User: The target is the Legionella neurogenic locus notch like protein, possibly just one domain: MHHQTLAIFIFMAFSTVTSAQCIQDQYGEVVCGKGACLTDSNLKVVCSPYKNGECEKDSYGKVICGPGQCLRNRDGSVVCSTYPEGGCAKDQYGEVVCGAGECVKDRNGMVVCGGEGESCELNSYGEVKCGK

The starting minibinder is: DYDKKLFENKDAIIELEVFLNKKNGKYSGDFKVYDKDGDEIYKGATNANLKYKSKLSDEQIKEILEIIEEIIIEKKEEGEDGIFYFKEDITFN

Folding the sequences together gives this model.
């Protein structure tokens, strides 16, 4: 059988998706958090203490979490939005910029963020348009 | 339209760091997906499902996770044990 049998296993895992993340650790034990979980460089599962919060690993493999999206900055540190469901994006220089809503990079390589609850898209001219 | 560009060209970069325990057949670890411009478009755990905030569709996320699981199965069949790292350009169907 081709690699397609893998999809059946993934579907079973997806049928239990909730707002909290649960993953198996290196011993097969299930670890759950209020938000997203990542595995650090010591194979320890670290979960965001924020509901629906996200995490990111720094350049040393340490897991850092916040209330919203997290990205690794060009200096290897982690920057997180301080807003629940707030977004982040990297500009053309690799600097992480975060805001209260979704963040996107415009055609000039600059990050534009929407307000709380807003999503953002690029139009055909490469301009960022945000709204609810 | 940048999200559609990735899947229209069927190209991405998957970066995967996984611990594979040969004794119990379990694995744990994380992955990231980058577009062709090097921007991160998705990330998550290899053995759980939680949608990180992204513009990707549920179908696109499903395809990514299927490919990741196939890679892990391949590494198991090759007899890998311990931490393995995978980073390659991939083509989606």

How does it sit?

Expert: The binder presents three strands and nearby loops. Its Phe19 rests against target Gln26 and Leu43. Binder Glu17 and Asp30 form salt bridges with target Lys57, as binder Lys32 and Lys43 do with target Glu56. All structures and outcomes here are computed predictions, untested by experiment. Each mutant is built on and compared with the baseline, the best design so far.

User: Binder Gly29 grazes target Thr39, and binder Lys32 pairs with target Glu56 near Arg72. Is p.Gly29Ala/p.Lys32Glu favourable or unfavourable for binding?

Expert: Strongly unfavourable, by prediction. No reliable pose emerges. Reversing the charge probably sets up repulsion with target Glu56, though the alanine may contribute.

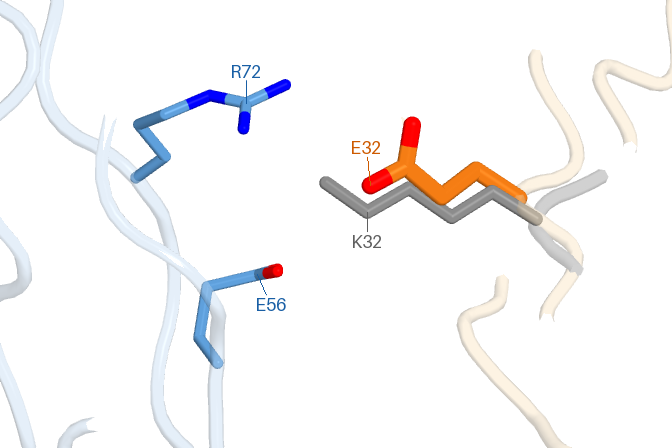
Here p.Lys32Glu is overlaid on the baseline pose near target Glu56 and Arg72, with the old side chain gray, the new orange and target residues blue. In every panel, a dashed line is a polar contact in that particular model; the text counts only contacts that most of the models share.

User: Binder Glu70 has no steady contact, while Ile83 touches target Leu43. Will the target be bound less tightly after p.Glu70Lys/p.Ile83Leu?

Expert: No, more tightly, as predicted, so this becomes the baseline. Neither new residue makes steady contact, but the pose shifts: binder Asn24 and Ser28 gain contacts with target Gln26, and binder Tyr52 with target Leu38. The benefit seems indirect.

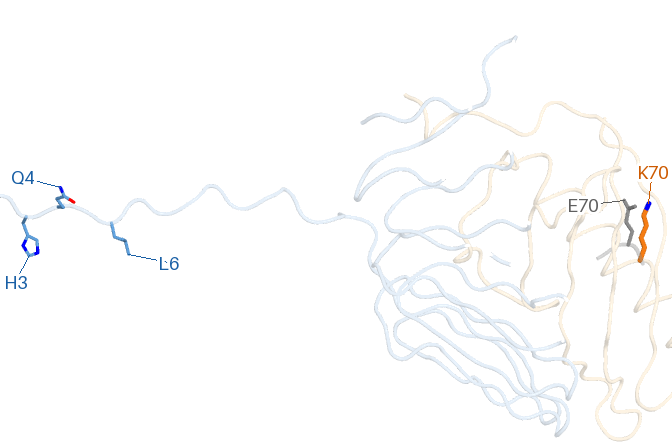
The p.Glu70Lys swap appears with target His3, Gln4 and Leu6.

User: Binder Phe19 touches target Gln26 and Leu43; binder Ser28 meets target Asp25, Gln26 and Thr39; binder Lys53's backbone hydrogen-bonds to target Glu54. What does p.Phe19Ala/p.Ser28Ile/p.Lys53Glu do to the interaction?

Expert: It greatly loosens the predicted interaction, leaving no credible pose. Lost aromatic packing or crowding by the branched isoleucine could be responsible.

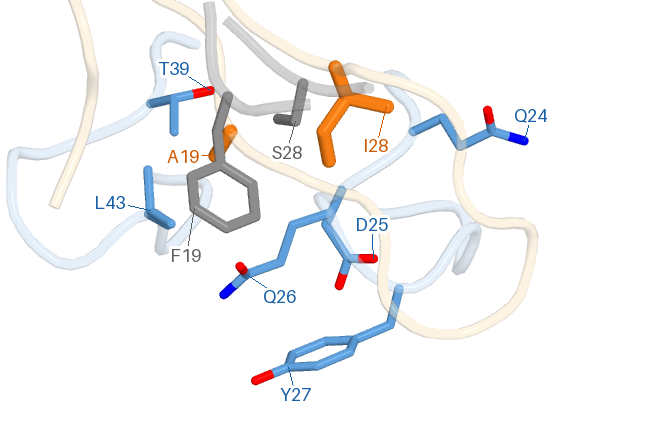
The p.Phe19Ala/p.Ser28Ile swaps are overlaid near target Asp25, Gln26, Thr39 and Leu43.

User: Binder Asn47 hydrogen-bonds to target Gln24's backbone. Binder Tyr52 lies against target Ala36, Leu38 and Glu54, bonding to Cys37's backbone. Is p.Asn47Val/p.Tyr52Asp better, worse or a tie?

Expert: Far worse in prediction, with no dependable pose. Valine's side chain cannot hydrogen-bond, and aspartate may repel target Glu54.

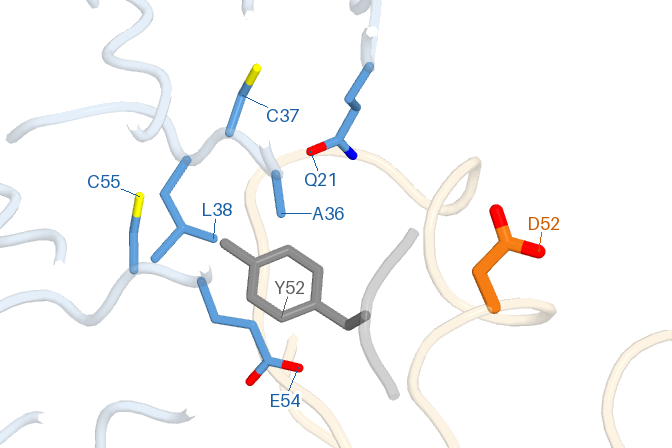
An overlay shows p.Tyr52Asp beside target Ala36, Leu38 and Glu54.

User: Binder Asp3 and Gly44 only brush target Ser119 and Leu38, respectively. Is p.Asp3Asn/p.Gly44Trp favourable?

Expert: It is predicted to be very unfavourable. The binder's placement becomes uncertain, perhaps because tryptophan cannot fit where the strand had no side chain.

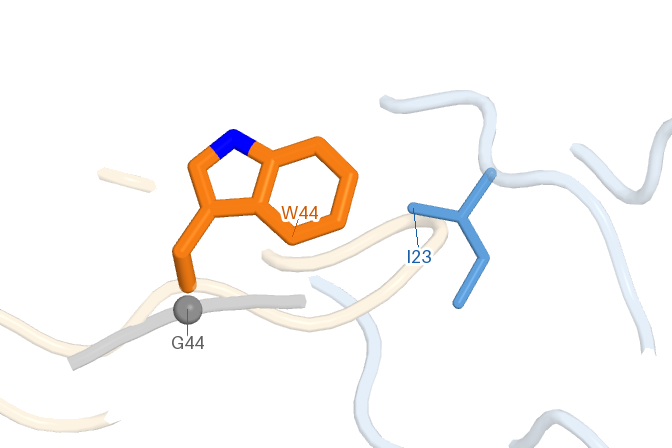
An overlay shows p.Gly44Trp near target Ile23.

User: Binder Asp30 touches target Leu38, bonds to Thr39's backbone and pairs with Lys57; binder Phe19 covers target Gln26 and Leu43. Will p.Phe19Ile/p.Asp30Pro bind less tightly?

Expert: Yes, much less tightly in the prediction, which settles on no pose. Proline removes the charge and probably distorts the strand, while isoleucine may pack differently from the ring.

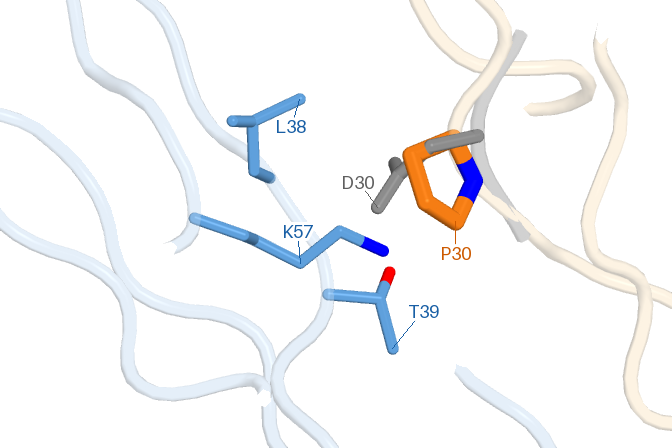
The p.Asp30Pro swap is overlaid beside target Leu38, Thr39 and Lys57.

User: Binder Lys26 leans on target Gly28, and binder Asp39 pairs with target Lys105. What does p.Lys26Ser/p.Asp39Trp do?

Expert: It loosens the modelled interaction severely. No convincing pose remains, plausibly because the salt bridge and lysine's reach both disappear.

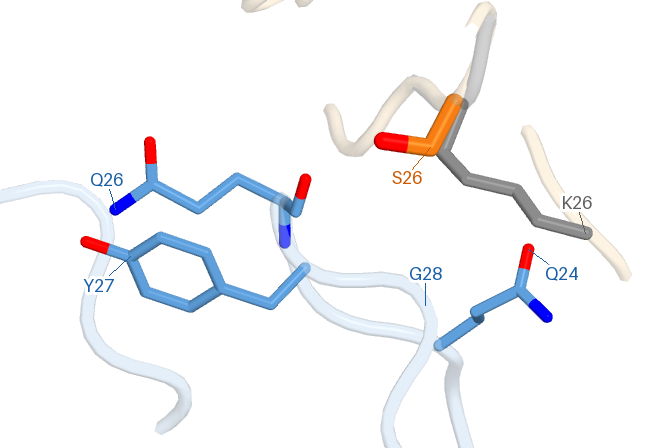
An overlay places p.Lys26Ser near target Gln26, Tyr27 and Gly28.

User: Binder Tyr52 still meets target Ala36, Cys37, Leu38 and Glu54; binder Glu78 has no stable partner. Tag p.Tyr52Gln/p.Glu78Ser: better, worse or tie.

Expert: Better, by prediction, and both swaps carry forward. Binder Gln52 keeps only target Ala36. The pose shifts, adding contacts from binder Lys43, Asn49 and Leu50 to target Glu56, Cys22 and Gln21, respectively, while others vanish. Reseating may outweigh the ring's loss.

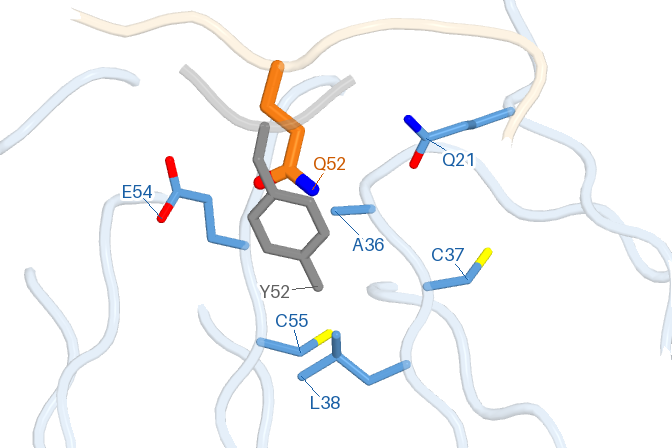
The p.Tyr52Gln swap appears with target Ala36, Leu38 and Glu54.

User: Binder Asn21 hydrogen-bonds to target Gln26's backbone, and binder Gln52 touches target Ala36. Is p.Asn21Asp/p.Gln52Asp favourable or unfavourable?

Expert: Highly unfavourable, as modelled. The binder shifts, and neither aspartate holds a contact. Unlike an amide, a carboxylate cannot donate a hydrogen bond, which may help release the target's Gln26 loop.

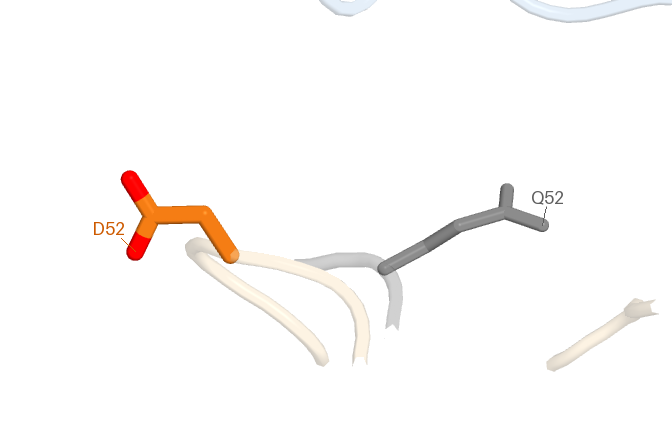
The p.Gln52Asp swap is shown with the old binder laid onto the new pose and no target residue close enough to draw.

User: Binder Asn49 touches target Met12 and hydrogen-bonds to Cys22; binder Lys51 touches target Phe14; binder Glu77 has no lasting contact. Will p.Asn49Ser/p.Lys51Trp/p.Glu77Met bind less tightly?

Expert: Yes, weaker binding is expected. Serine keeps the bonds to target Cys22 but loses the packing, and tryptophan meets target Phe11. The shifted pose also loses binder Leu50's backbone bond to target Gln21, a possible cause.

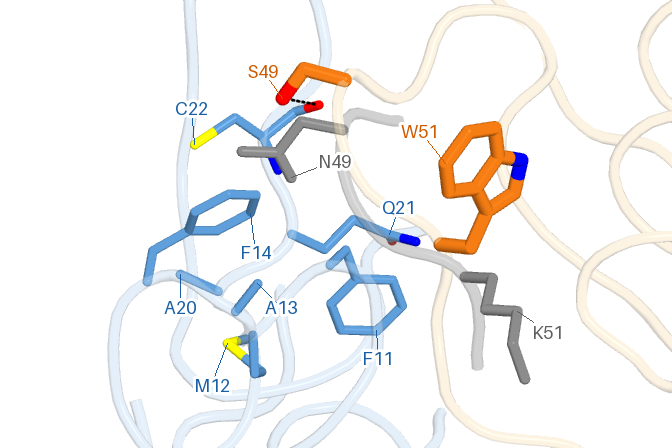
The p.Asn49Ser/p.Lys51Trp swaps appear with target Phe11, Met12, Phe14 and Cys22.

User: Binder Phe19 still contacts target Gln26 and Leu43, and binder Asn47 bonds to target Gln24. What does p.Phe19Ala/p.Asn47Val do?

Expert: It sharply loosens the computed interaction, with no trustworthy pose. Losing both an aromatic contact and a hydrogen bond probably explains this, though their shares are unknown.

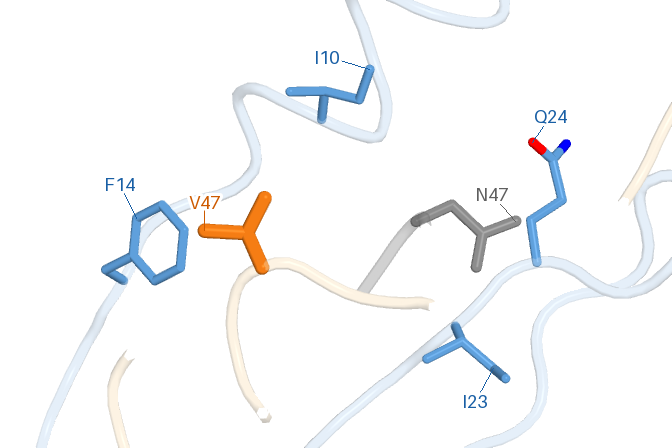
An overlay shows p.Asn47Val near target Ile23 and Gln24.

User: With binder Asn49 against target Met12 and Cys22, and binder Glu77 unengaged, is p.Asn49Leu/p.Glu77Asp better, worse or tied?

Expert: Worse, the prediction says. Leucine keeps only the backbone pairing with target Cys22, and binder Leu50 again loses its bond to target Gln21. Asparagine seems suited to packing and hydrogen bonding at once.

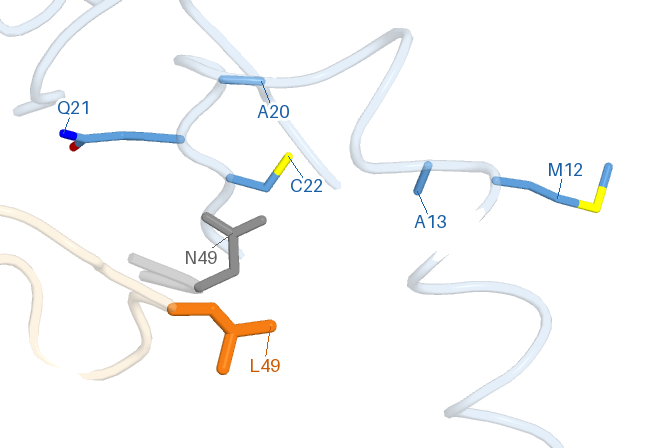
The p.Asn49Leu swap appears beside target Met12, Gln21 and Cys22.

User: Binder Ser28 touches target Asp25; binder Asp3 and Glu88 lack steady contacts. Is p.Asp3Tyr/p.Ser28Ala/p.Glu88Gln favourable or unfavourable?

Expert: Favourable in prediction, making it the baseline. None of the new residues holds a contact, but the pose shifts. Binder Phe19 gains target Asp25 and Thr39, and binder Asn21 switches from target Gln26 to Gln24, while some neighbouring contacts lapse. A small residue at 28 may let the ring settle, although no swap is isolated.

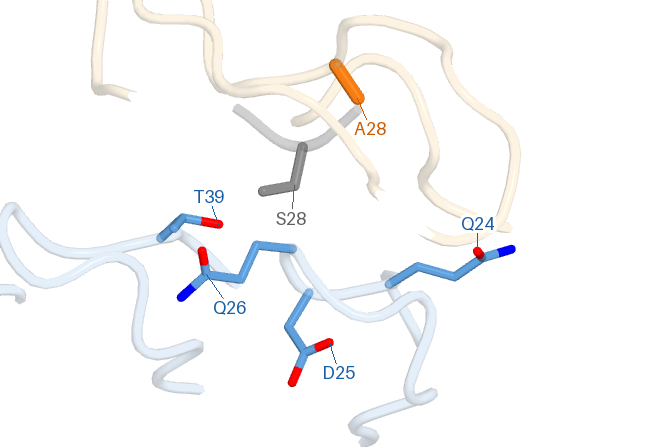
The p.Ser28Ala swap appears with target Gln24, Asp25, Gln26 and Thr39.

User: Binder Asn21 and Asn47 now both hydrogen-bond to target Gln24. Will p.Asn21Ala/p.Asn47Ala bind less tightly?

Expert: Yes, far less tightly, as computed. No reliable pose survives, probably because methyl groups cannot replace those bonds.

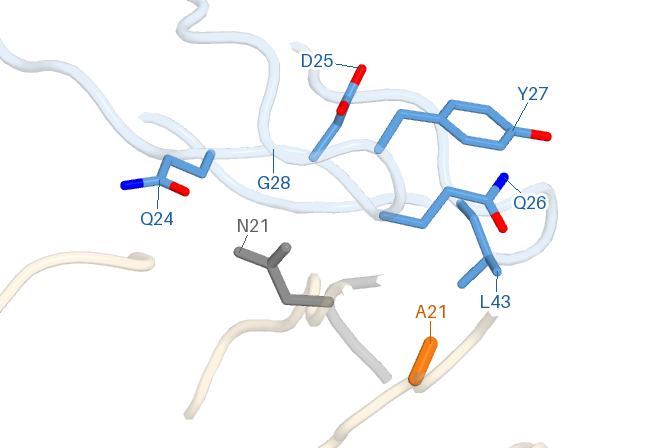
An overlay places p.Asn21Ala near target Gln24 and Gln26.

User: Binder Gln52 skims target Gln21 and Ala36; binder Leu83 now rests on target Ser41 and Leu43. What does p.Gln52Glu/p.Leu83Gln do?

Expert: It loosens the predicted interaction. The glutamate sits near target Glu54, and the glutamine retains only target Leu43. Repulsion and reduced packing could both matter.

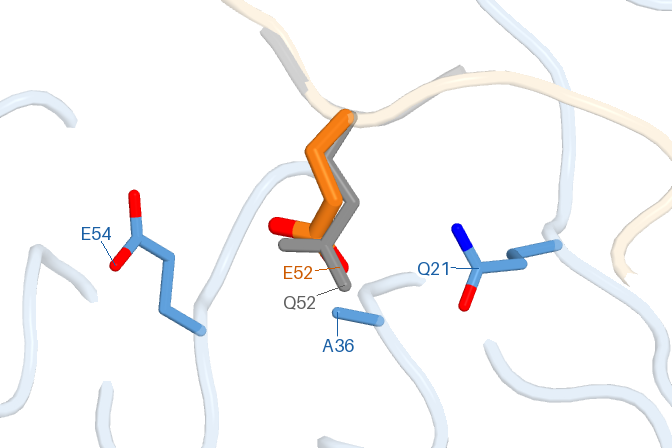
The p.Gln52Glu swap appears with target Gln21, Ala36 and Glu54.

User: Binder Asn21 bonds to target Gln24, and binder Lys23 touches target Gly28. Tag p.Asn21Gln/p.Lys23Tyr: better, worse or tie.

Expert: Far worse, as modelled, with placement uncertain. The longer amide may misalign the hydrogen bond, or tyrosine may crowd the loop.

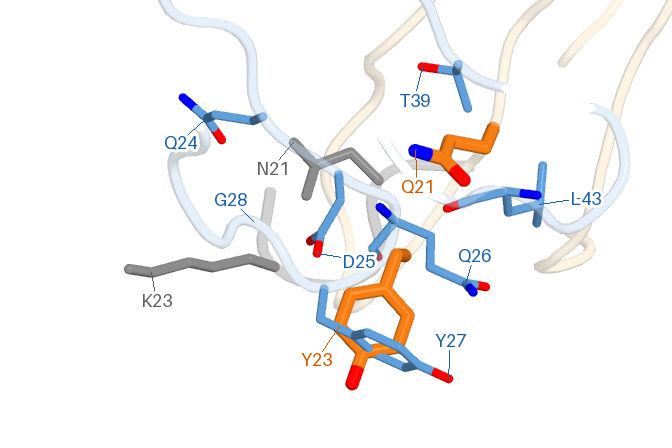
The p.Asn21Gln/p.Lys23Tyr swaps are overlaid near target Gln24, Tyr27 and Gly28.

User: Binder Lys32 pairs with target Glu56 near Arg72; binder Leu83 contacts target Ser41 and Leu43. Is p.Lys32Arg/p.Leu83Tyr favourable?

Expert: Unfavourable, by prediction. Arginine keeps the salt bridge but lies near both target Lys57 and Arg72, and tyrosine loses target Ser41. These costs apparently outweigh a new bridge from binder Glu15 to target Arg72.

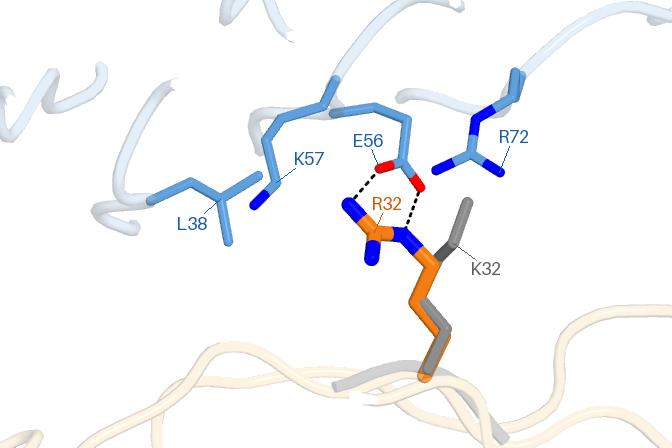
The p.Lys32Arg swap appears with target Glu56, Lys57 and Arg72.

User: Binder Lys22 hydrogen-bonds to target Gln26 and touches Tyr27; binder Asp39 pairs with target Lys105. Will p.Lys22Ile/p.Asp39Ile bind less tightly?

Expert: Yes, predicted binding weakens. The binder adopts a different pose in which neither isoleucine holds a contact, suggesting that these loops need polar side chains.

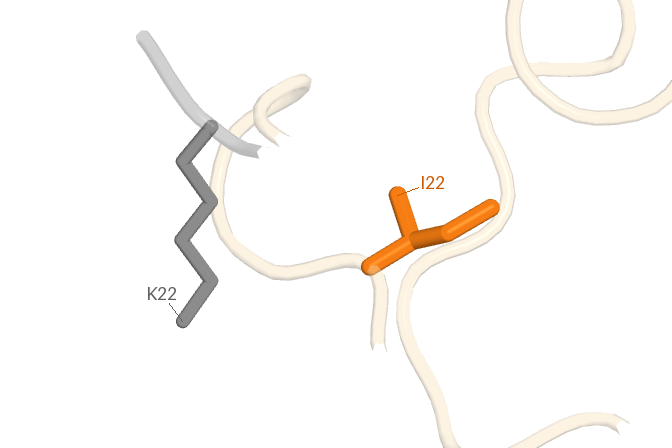
The p.Lys22Ile swap is shown with the old binder laid onto the new pose and no target residue within drawing range.

User: Which design is best overall?

Expert: The predictions favour this one: DYYKKLFENKDAIIELEVFLNKKNGKYAGDFKVYDKDGDEIYKGATNANLKQKSKLSDEQIKEILEIIEKIIIEKKESGEDGLFYFKQDITFN

It carries p.Asp3Tyr/p.Ser28Ala/p.Tyr52Gln/p.Glu70Lys/p.Glu78Ser/p.Ile83Leu/p.Glu88Gln and is predicted to be far better than the start, with a confidently modelled interface.

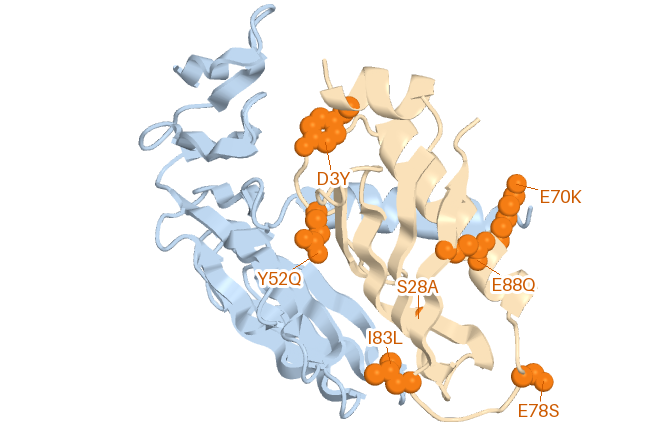
The whole complex shows the target pale blue, the binder pale orange and side chains differing from the start as orange spheres.

User: What does this target want from a binder?

Expert: Because swaps come in groups, individual roles are inferences. The predictions favour an aromatic Phe19 against target Asp25, Gln26, Thr39 and Leu43, and binder Leu83 against target Ser41 and Leu43. They favour short amides at binder 21, 47 and 49, hydrogen-bonding to target Gln24 and Cys22, with binder Lys22 holding target Gln26. They also favour matched charges: binder Glu17 and Asp30 for target Lys57, binder Lys32 and Lys43 for target Glu56, and binder Asp39 for target Lys105.

On the binder, they lean toward small residues at 28 and 44 and neutral glutamine at 52. They disfavour acids at 52, proline at 30, glutamate or arginine at 32, and hydrophobic replacements for the polar anchors.